# Shaping a minibinder against an antibiotic biosynthesis monooxygenase

The target is an antibiotic biosynthesis monooxygenase from Armatimonadota, or possibly one domain of it.

Target sequence: MTVLTAYGFLHADKVDLFLSASKKNKALAVTETGCERFDYYISAEDALKFVFVEEWTTREDLEAHFQTGHFAEFMKAMGECLTQPPEIRIFQATLSE

Starting minibinder: MRRLKLKPIPLGEGEDVEDLLEALKERLRALAAEAKDDEEYLEMRAELMVAFFRALIEERRRR

Modelled complex:
């Protein structure tokens, strides 16, 4: 399983754009082969801080997601929303038993 | 944590976000040939995405 987390901070006047772009991207991402989780959250302690949590069956499935037009549109919108570069981590993981 | 740094994605004169996206795609294709294993590939992949967003944020600041 390939896991992606992305943490970031938003311009105060861009929260609506963040939410609309994220909703649009998620609506298509969840239909893609290998998408097992696609969620994003706003911090309860900071309304301008977010996290994305994604789980993909294979690394190749995540790479296919990155090639989509809706992800490209999402990246363009996020460039307007972010106050600083995000913290992105990608893991190869297995669930512990 | 020491990580391999990729070259910055260039902000060319007169280039827009679509040109940056094409540059990102080209760098991603080269990445598989440069990484020594899957773990390094994923780390470099994440760093490249961060570099792309850094370029976009800097372009926005100039506007």
């Amino acid at each position: 399983m390939t896991v992606l987390t992305a943490y970031g901070f938003l311009h105060a006047d861009k929260v609506d754009l963040f939410l609309s772009a994220s909703k649009k991207n998620k609506a298509l991402a969840v239909t893609e082969t290998g998408c097992e989780r696609f969620d994003y959250y706003i911090s309860a302690e900071d309304a301008l801080k977010f996290v994305f949590v994604e789980e993909w069956t294979t690394r190749e499935d995540l790479e296919a997601h990155f090639q989509t037009g809706h992800f490209a549109e999402f990246m363009k919108a996020m460039g307007e929303c972010l106050t600083q570069p995000p913290e992105i981590r990608i893991f190869q993981a297995t669930l512990s038993e | 944590m020491r990580r391999l740094k990729l070259k910055p994605i260039p902000l060319g004169e007169g280039e827009d976000v679509e040109d940056l996206l094409e540059a990102l795609k080209e760098r991603l294709r080269a990445l598989a040939a440069e990484a020594k294993d899957d773990e390094e590939y994923l780390e470099m992949r994440a760093e490249l995405m961060v570099a792309f967003f850094r370029a976009l944020i800097e372009e926005r600041r100039r506007r």

Every structure and effect on binding described here comes from computation, not experiment.

## 1. K25R + M49L + V50Q

The predicted interface after K25R + M49L + V50Q is less stable, so the starting design remains our reference. The variant has no reliable pose. Originally, the binder's Lys25 grazes the target's Gln67, while Met49 and Val50, on the binder's second helix, cover the target's Ile88. Met49 also reaches the target's Phe66 and Phe71. Polar glutamine may suit this greasy patch poorly, though any of the swaps could be responsible.

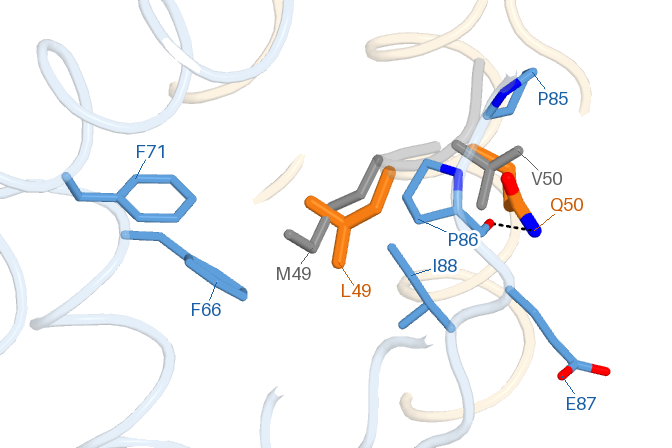
M49L and V50Q near the target's Phe66, Phe71 and Ile88, with old side chains gray, new ones orange and target residues blue. Only one of the repeated predictions is pictured each time, with dashes for its possible hydrogen bonds; the text goes by what most predictions agree on, which may be fewer bonds.

## 2. V17A + R45M + R63Q

Consider V17A + R45M + R63Q, which greatly improves predicted binding and becomes the reference. The binder's Arg45 had paired with the target's Glu63 while lying against Phe66 and Ile90. Methionine gives up the salt bridge, keeps those neighbors and adds Leu62, plausibly a better match for a largely hydrophobic site.

On the binder's first helix, position 17 moves from the target's Lys76 to Ala72 and Glu73. At the binder's tail, Gln63 drops a salt bridge to the target's Glu80. The credit belongs to the set.

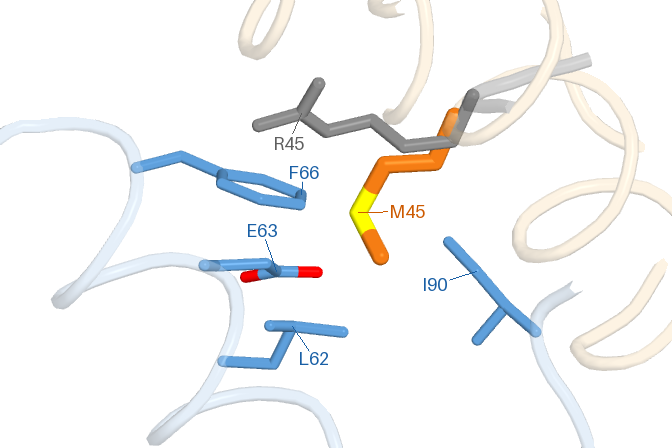
R45M among the target's Leu62, Glu63, Phe66 and Ile90.

## 3. A46Y + F52W + F53M

Between the reference and A46Y + F52W + F53M, the reference is predicted to bind far better. The model cannot place the variant with confidence. In the reference, the binder's small Ala46 sits against the target's strand residues Ile88 and Ile90, where tyrosine may not fit. The binder's Phe52 and Phe53 share the target's Met75, and reshaping both could disturb that packing too.

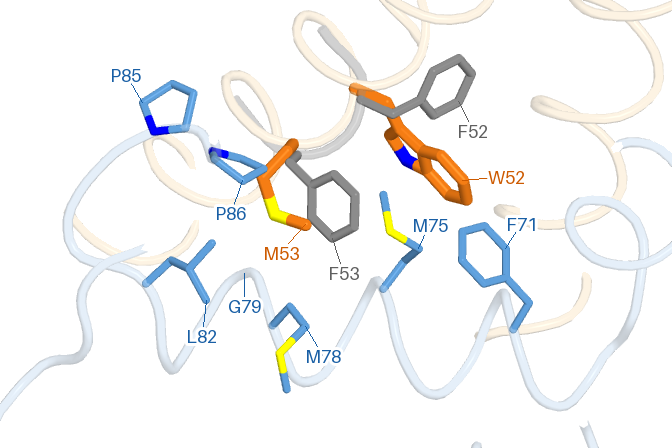
F52W and F53M near the target's Met75, Met78 and Pro86.

## 4. L42Q + M49L

With L42Q + M49L, the modelled binder may well hold the target just as before, and the reference stays. The binder's Gln42 loses leucine's contact with the target's Arg59 but keeps Ile90, touches Phe91 and hydrogen-bonds to Gln92. The binder's Leu49 retains the target's Phe66 and Phe71 and reaches Ile88. Both swaps look tolerable here, unless their effects cancel.

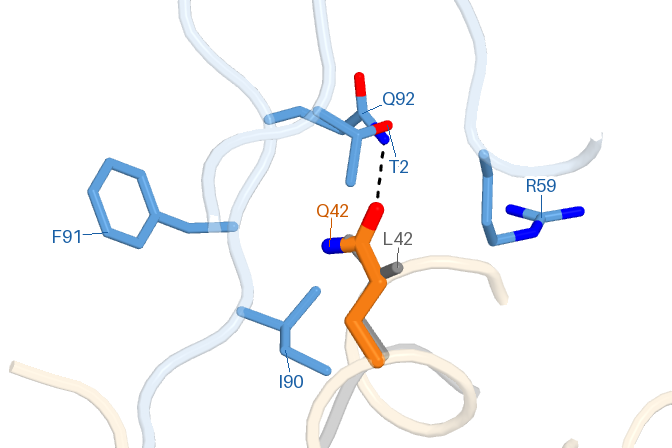
L42Q beside the target's Arg59, Ile90, Phe91 and Gln92.

## 5. D16F + L21R + L56M

The computed interface after D16F + L21R + L56M is about as stable as before, so nothing is carried forward. The binder's loop residue 16, once barely in reach of the target's Lys76, now rests on it. Met56 also reaches that lysine while keeping the target's Met75. The binder's Arg21 holds the target's Gln67 but loses Thr68. Extra contact does not necessarily bring a net gain.

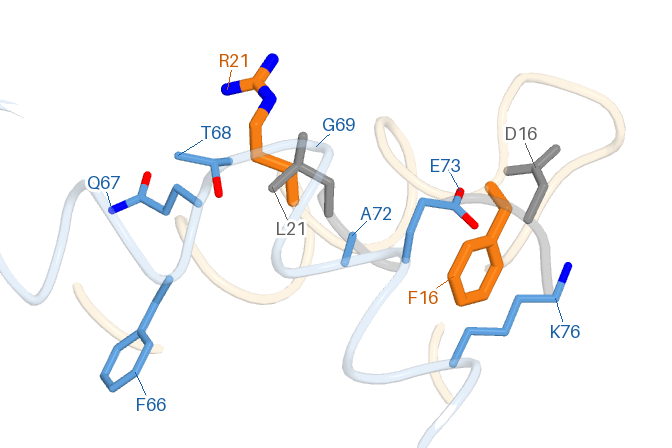
L21R and D16F near the target's Gln67, Thr68 and Lys76.

## 6. M49L + I57H + R60Y

M49L + I57H + R60Y tends to worsen predicted binding and is set aside. The binder's Leu49 again adds the target's Ile88. Its His57 hydrogen-bonds to the backbone of the target's Leu82 but loses isoleucine's packing on Pro85. Tyr60 stays against the target's Gly79 and Glu80, removing a positive charge near Lys76 but also one beside the glutamate. Since M49L appeared in a neutral variant, suspicion leans toward the other swaps.

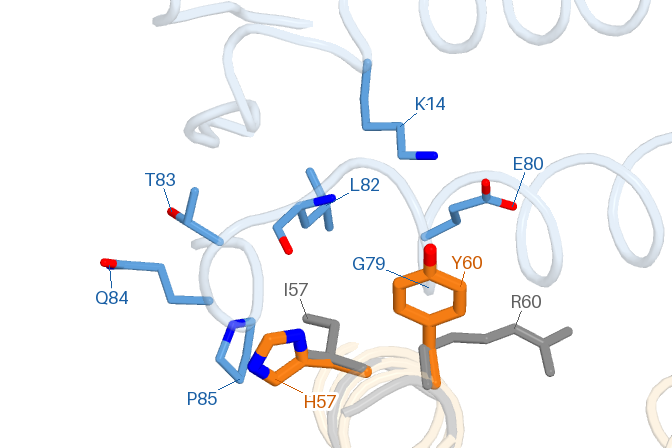
I57H and R60Y along the target's Gly79, Glu80, Leu82 and Pro85.

## 7. K25R + Y41L

Of the reference and K25R + Y41L, the better predicted binder is the variant, which takes over as reference. Lysine at binder position 25 simply leaned on the target's Gln67, whereas arginine, with its broad array of donors, also hydrogen-bonds to that residue's backbone. The binder's Leu41 keeps the target's Arg59 while surrendering tyrosine's hydrogen bond to Glu63. The new backbone bond may help, although K25R was also part of the unsuccessful first variant.

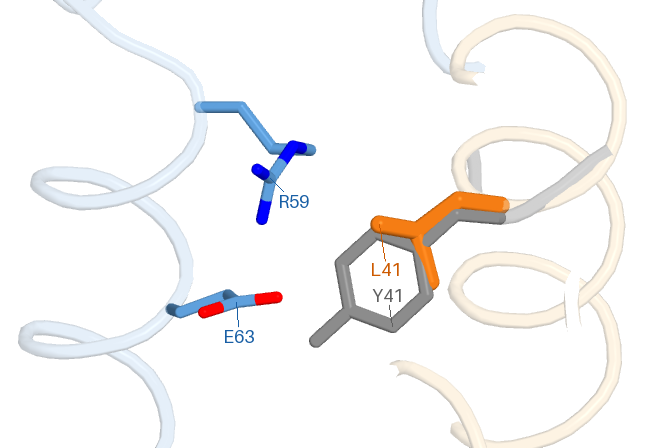
Y41L next to the target's Arg59 and Glu63.

## 8. L42Q + F53V

With L42Q + F53V, the binder is expected to hold the target far less avidly, and the reference stands. No dependable pose emerges. The binder's Leu42 had covered the target's Arg59 and Ile90 through Gln92, and Phe53 had spanned the target's Met75, Met78, Pro86 and Ile88. Reducing hydrophobic coverage in both places may be too much, but that does not condemn either swap alone.

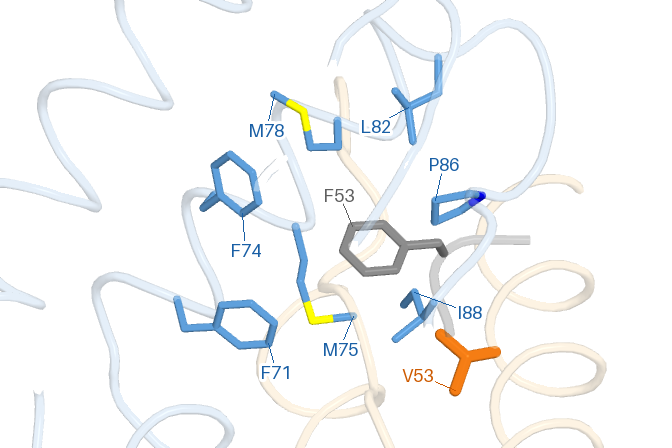
F53V laid onto the reference pose, near the target's Met75, Met78, Pro86 and Ile88.

## 9. R25T + R54K + L56S

After R25T + R54K + L56S, the modelled interface is less stable, and the swaps are dropped. The binder's Thr25 loses the backbone bond to the target's Gln67 and only brushes Ala72. Lys54 rests on the target's Pro85 as arginine did, while Ser56 leaves the target's Met75 for Gly79. The whole pose shifts, perhaps because the shorter side chains at 25 and 56 no longer brace it.

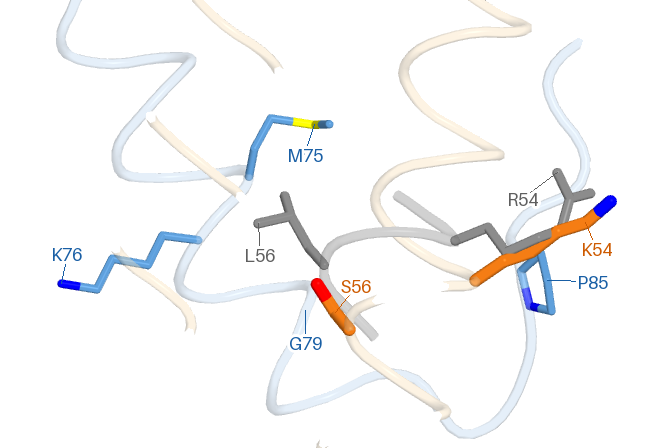
L56S and R54K near the target's Met75, Gly79 and Pro85.

## 10. R25N + L42F + F53D

Take R25N + L42F + F53D, which sharply worsens predicted binding and leaves the reference in place. The variant's position on the target is uncertain. Aspartate at binder position 53 would put a charge among the target's Met75, Met78 and Ile88, which is usually costly. Asn25 may also fall short of the target's Gln67 backbone, and Phe42 may crowd the target's strand around Ile90.

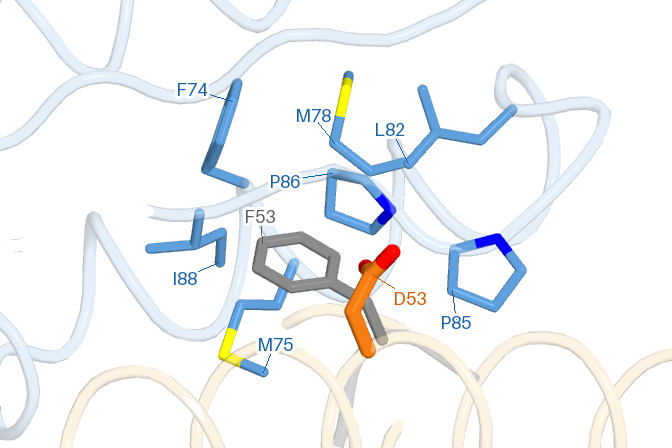
F53D overlaid on the reference pose, among the target's Met75, Met78 and Ile88.

## 11. E15D + L21F + L42Y

Set against E15D + L21F + L42Y, the reference remains the better predicted binder by a wide margin. The binder's loop residue 15 loses its backbone hydrogen bond to the target's Lys76. Phe21 leaves the target's Gln67 and Thr68 for Met75 and Lys76, and the binder's Arg25 loses its bond to the Gln67 backbone. Tyr42 gains hydrogen bonds to the target's Thr2 and Gln92, apparently too little to offset the disturbance elsewhere.

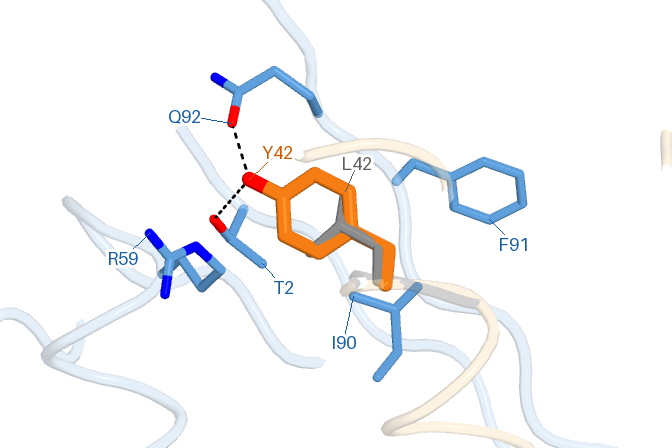
L42Y beside the target's Thr2, Arg59, Ile90 and Gln92.

## 12. L24I + M45H + F53Y

With L24I + M45H + F53Y, the binder may well grip far less avidly in the model, so we keep the reference. No convincing pose is found. Binder positions 24 and 45 had both touched the target's Phe66, and branched isoleucine and polar histidine may fit there poorly. Tyr53 would bring a hydroxyl toward the target's Met75 and Met78. These possibilities cannot be separated.

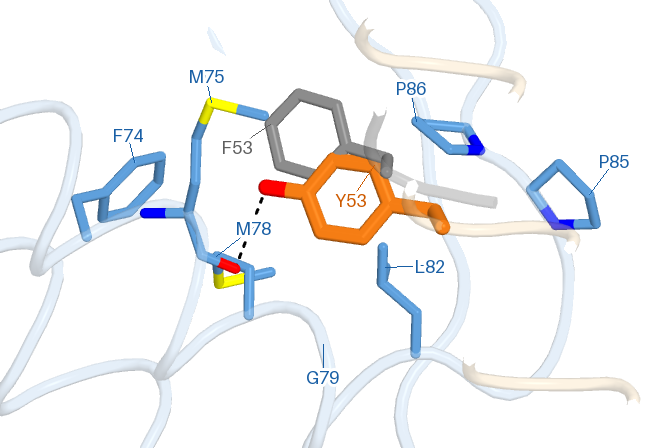
F53Y near the target's Met75, Met78 and Pro86.

## 13. R25K + M45Q + R61A

The predicted interface after R25K + M45Q + R61A is much less stable, and the reference is unchanged. Again the pose is unresolved. The swaps remove the binder arginines that bonded to the target's backbone at Gln67 and Thr83. Gln45 roughly preserves methionine's size but offers an amide to the target's Leu62, Phe66 and Ile90, suggesting that polarity could matter here.

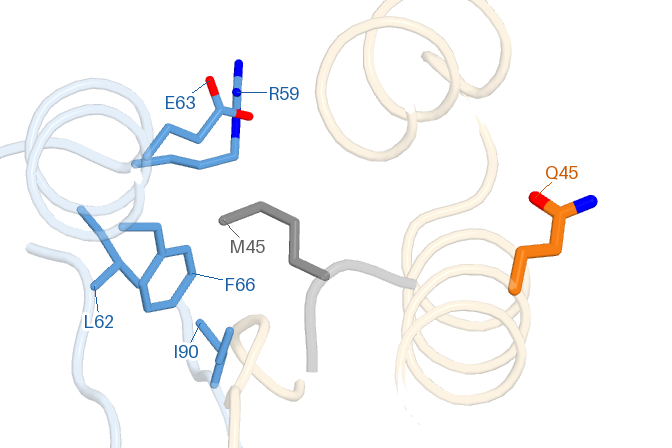
M45Q placed on the reference pose, among the target's Leu62, Phe66 and Ile90.

## 14. L24F + L42Q

Consider L24F + L42Q, which weakens predicted binding and is not kept. The binder's Phe24 touches the target's Phe66 and Gln67, losing leucine's contact with Phe71. Its Gln42 hydrogen-bonds to the target's Gln92 and Ile90 backbone but gives up Arg59 and Phe91. Those bonds may not repay the lost packing. No variant carrying L42Q has come out ahead.

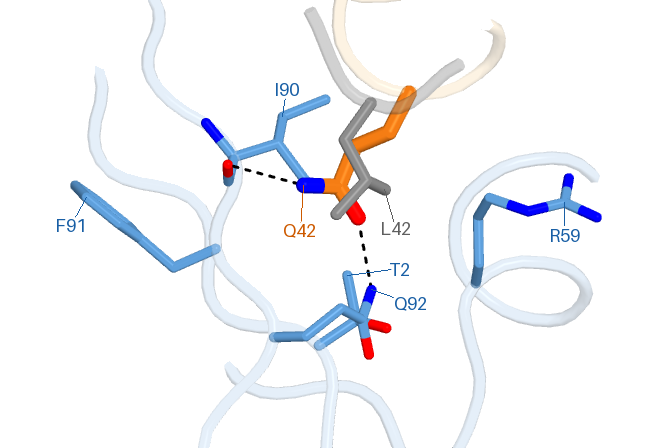
L42Q near the target's Arg59, Ile90, Phe91 and Gln92.

## 15. R25G + L28D + R61F

Of the reference and R25G + L28D + R61F, the reference is computed to bind far better and stays. The binder's Gly25 and Phe61 lose the backbone bonds to the target's Gln67 and Thr83, and glycine tends to loosen helices. The binder's Leu28 had rested on the target's Phe66 and Gln67. Aspartate instead sits beside the target's Glu63, where like charges probably repel. The binder's Met45 also slips off Phe66.

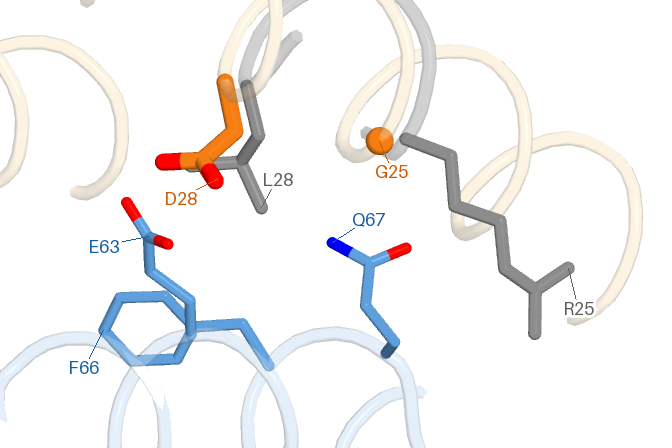
L28D and R25G near the target's Glu63, Phe66 and Gln67.

## 16. L24F + A32K + F53V

With L24F + A32K + F53V, the binder is predicted to hold the target more avidly, making this the new reference. The binder's Ala32 had no lasting contact, but lysine reaches the target's Glu63 and forms a salt bridge. Phe24 this time keeps both of the target's Phe66 and Phe71, and Arg25 adds bonds to the target's backbone at Phe66 and Thr68. Val53 retains only the target's Pro86.

L24F and F53V each fared poorly alongside L42Q, so context seems to matter. A firmer hold by the first helix may compensate for the smaller residue at 53.

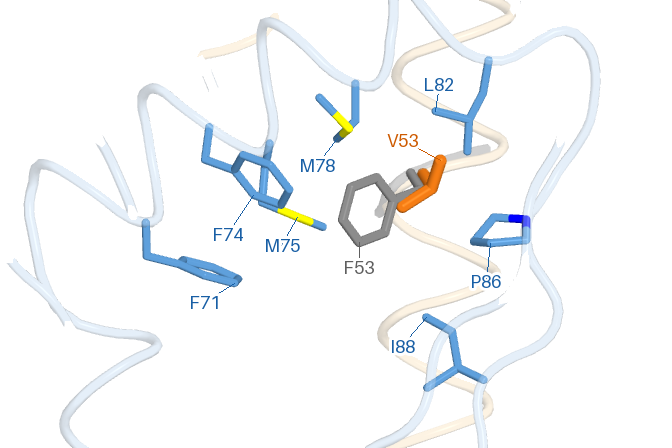
F53V near the target's Met75, Met78, Pro86 and Ile88.

## 17. L28F + R29L + M49Y

The modelled interface after L28F + R29L + M49Y is far less stable, and the reference holds. The variant has no trustworthy pose. The binder's Met49 had nestled among the target's Leu4, Phe66, Phe71 and Ile88, with Leu28 also on Phe66. Rigid rings at both positions may overfill that space. The binder's Arg29 only skimmed the target's Gln67, making its loss a less obvious cause.

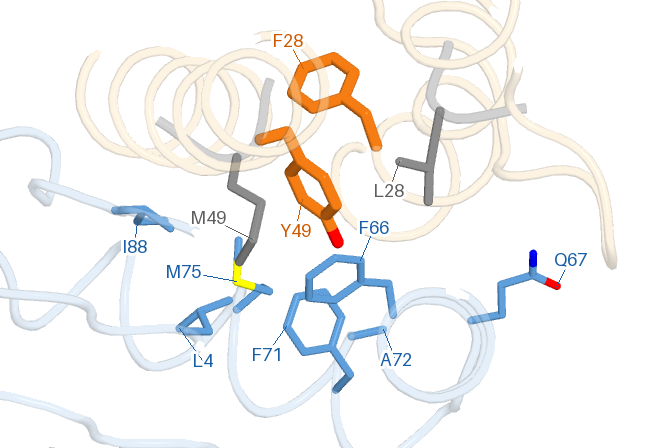
M49Y and L28F around the target's Leu4, Phe66, Phe71 and Ile88.

## What this target wants

The best design is variant 16, carrying V17A + L24F + K25R + A32K + Y41L + R45M + F53V + R63Q. Its interface is confidently modelled, and it is predicted to bind far better than the start.

Final sequence: MRRLKLKPIPLGEGEDAEDLLEAFRERLRALKAEAKDDEELLEMMAELMVAFVRALIEERRRQ

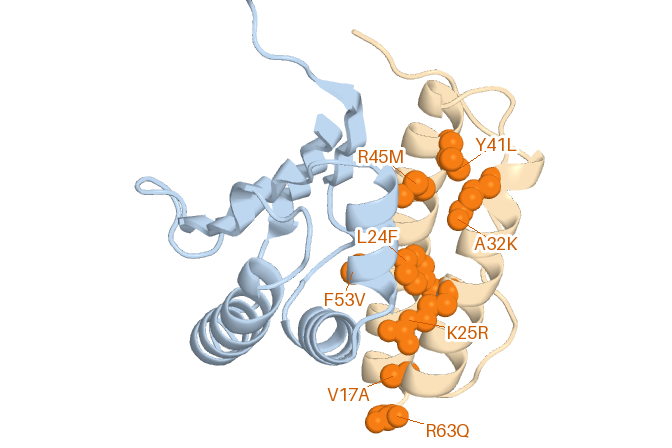
The final complex, with the target pale blue, the binder pale orange and side chains changed from the start as orange spheres.

The predictions favor a hydrophobic center, with the binder's Phe24, Leu28 and Met49 gathered on the target's Phe66 and its neighbors. Along the target's Ile88 to Gln92 strand, they favor leucine at 42, small Ala46 and nonpolar Val50. Methionine is the preferred residue tried at 45, though it finally touches only the target's Arg59. The binder's Phe52 and Leu56 cover the target's Met75, while Val53 and Ile57 meet the loop around Pro85 and Pro86.

Around this center, the predictions favor arginine at binder position 25, bonding to the target's backbone from Phe66 to Thr68, and complementary charges: the binder's Lys32, Glu18 and Arg60 facing the target's Glu63, Lys76 and Glu80, respectively.

They disfavor an acid near the target's Glu63, short residues at binder position 25, polar replacements at 45 or 53, and aromatic rings at 42, 46 or 49. Because every swap came with others, these are tendencies of combinations rather than rules for single residues.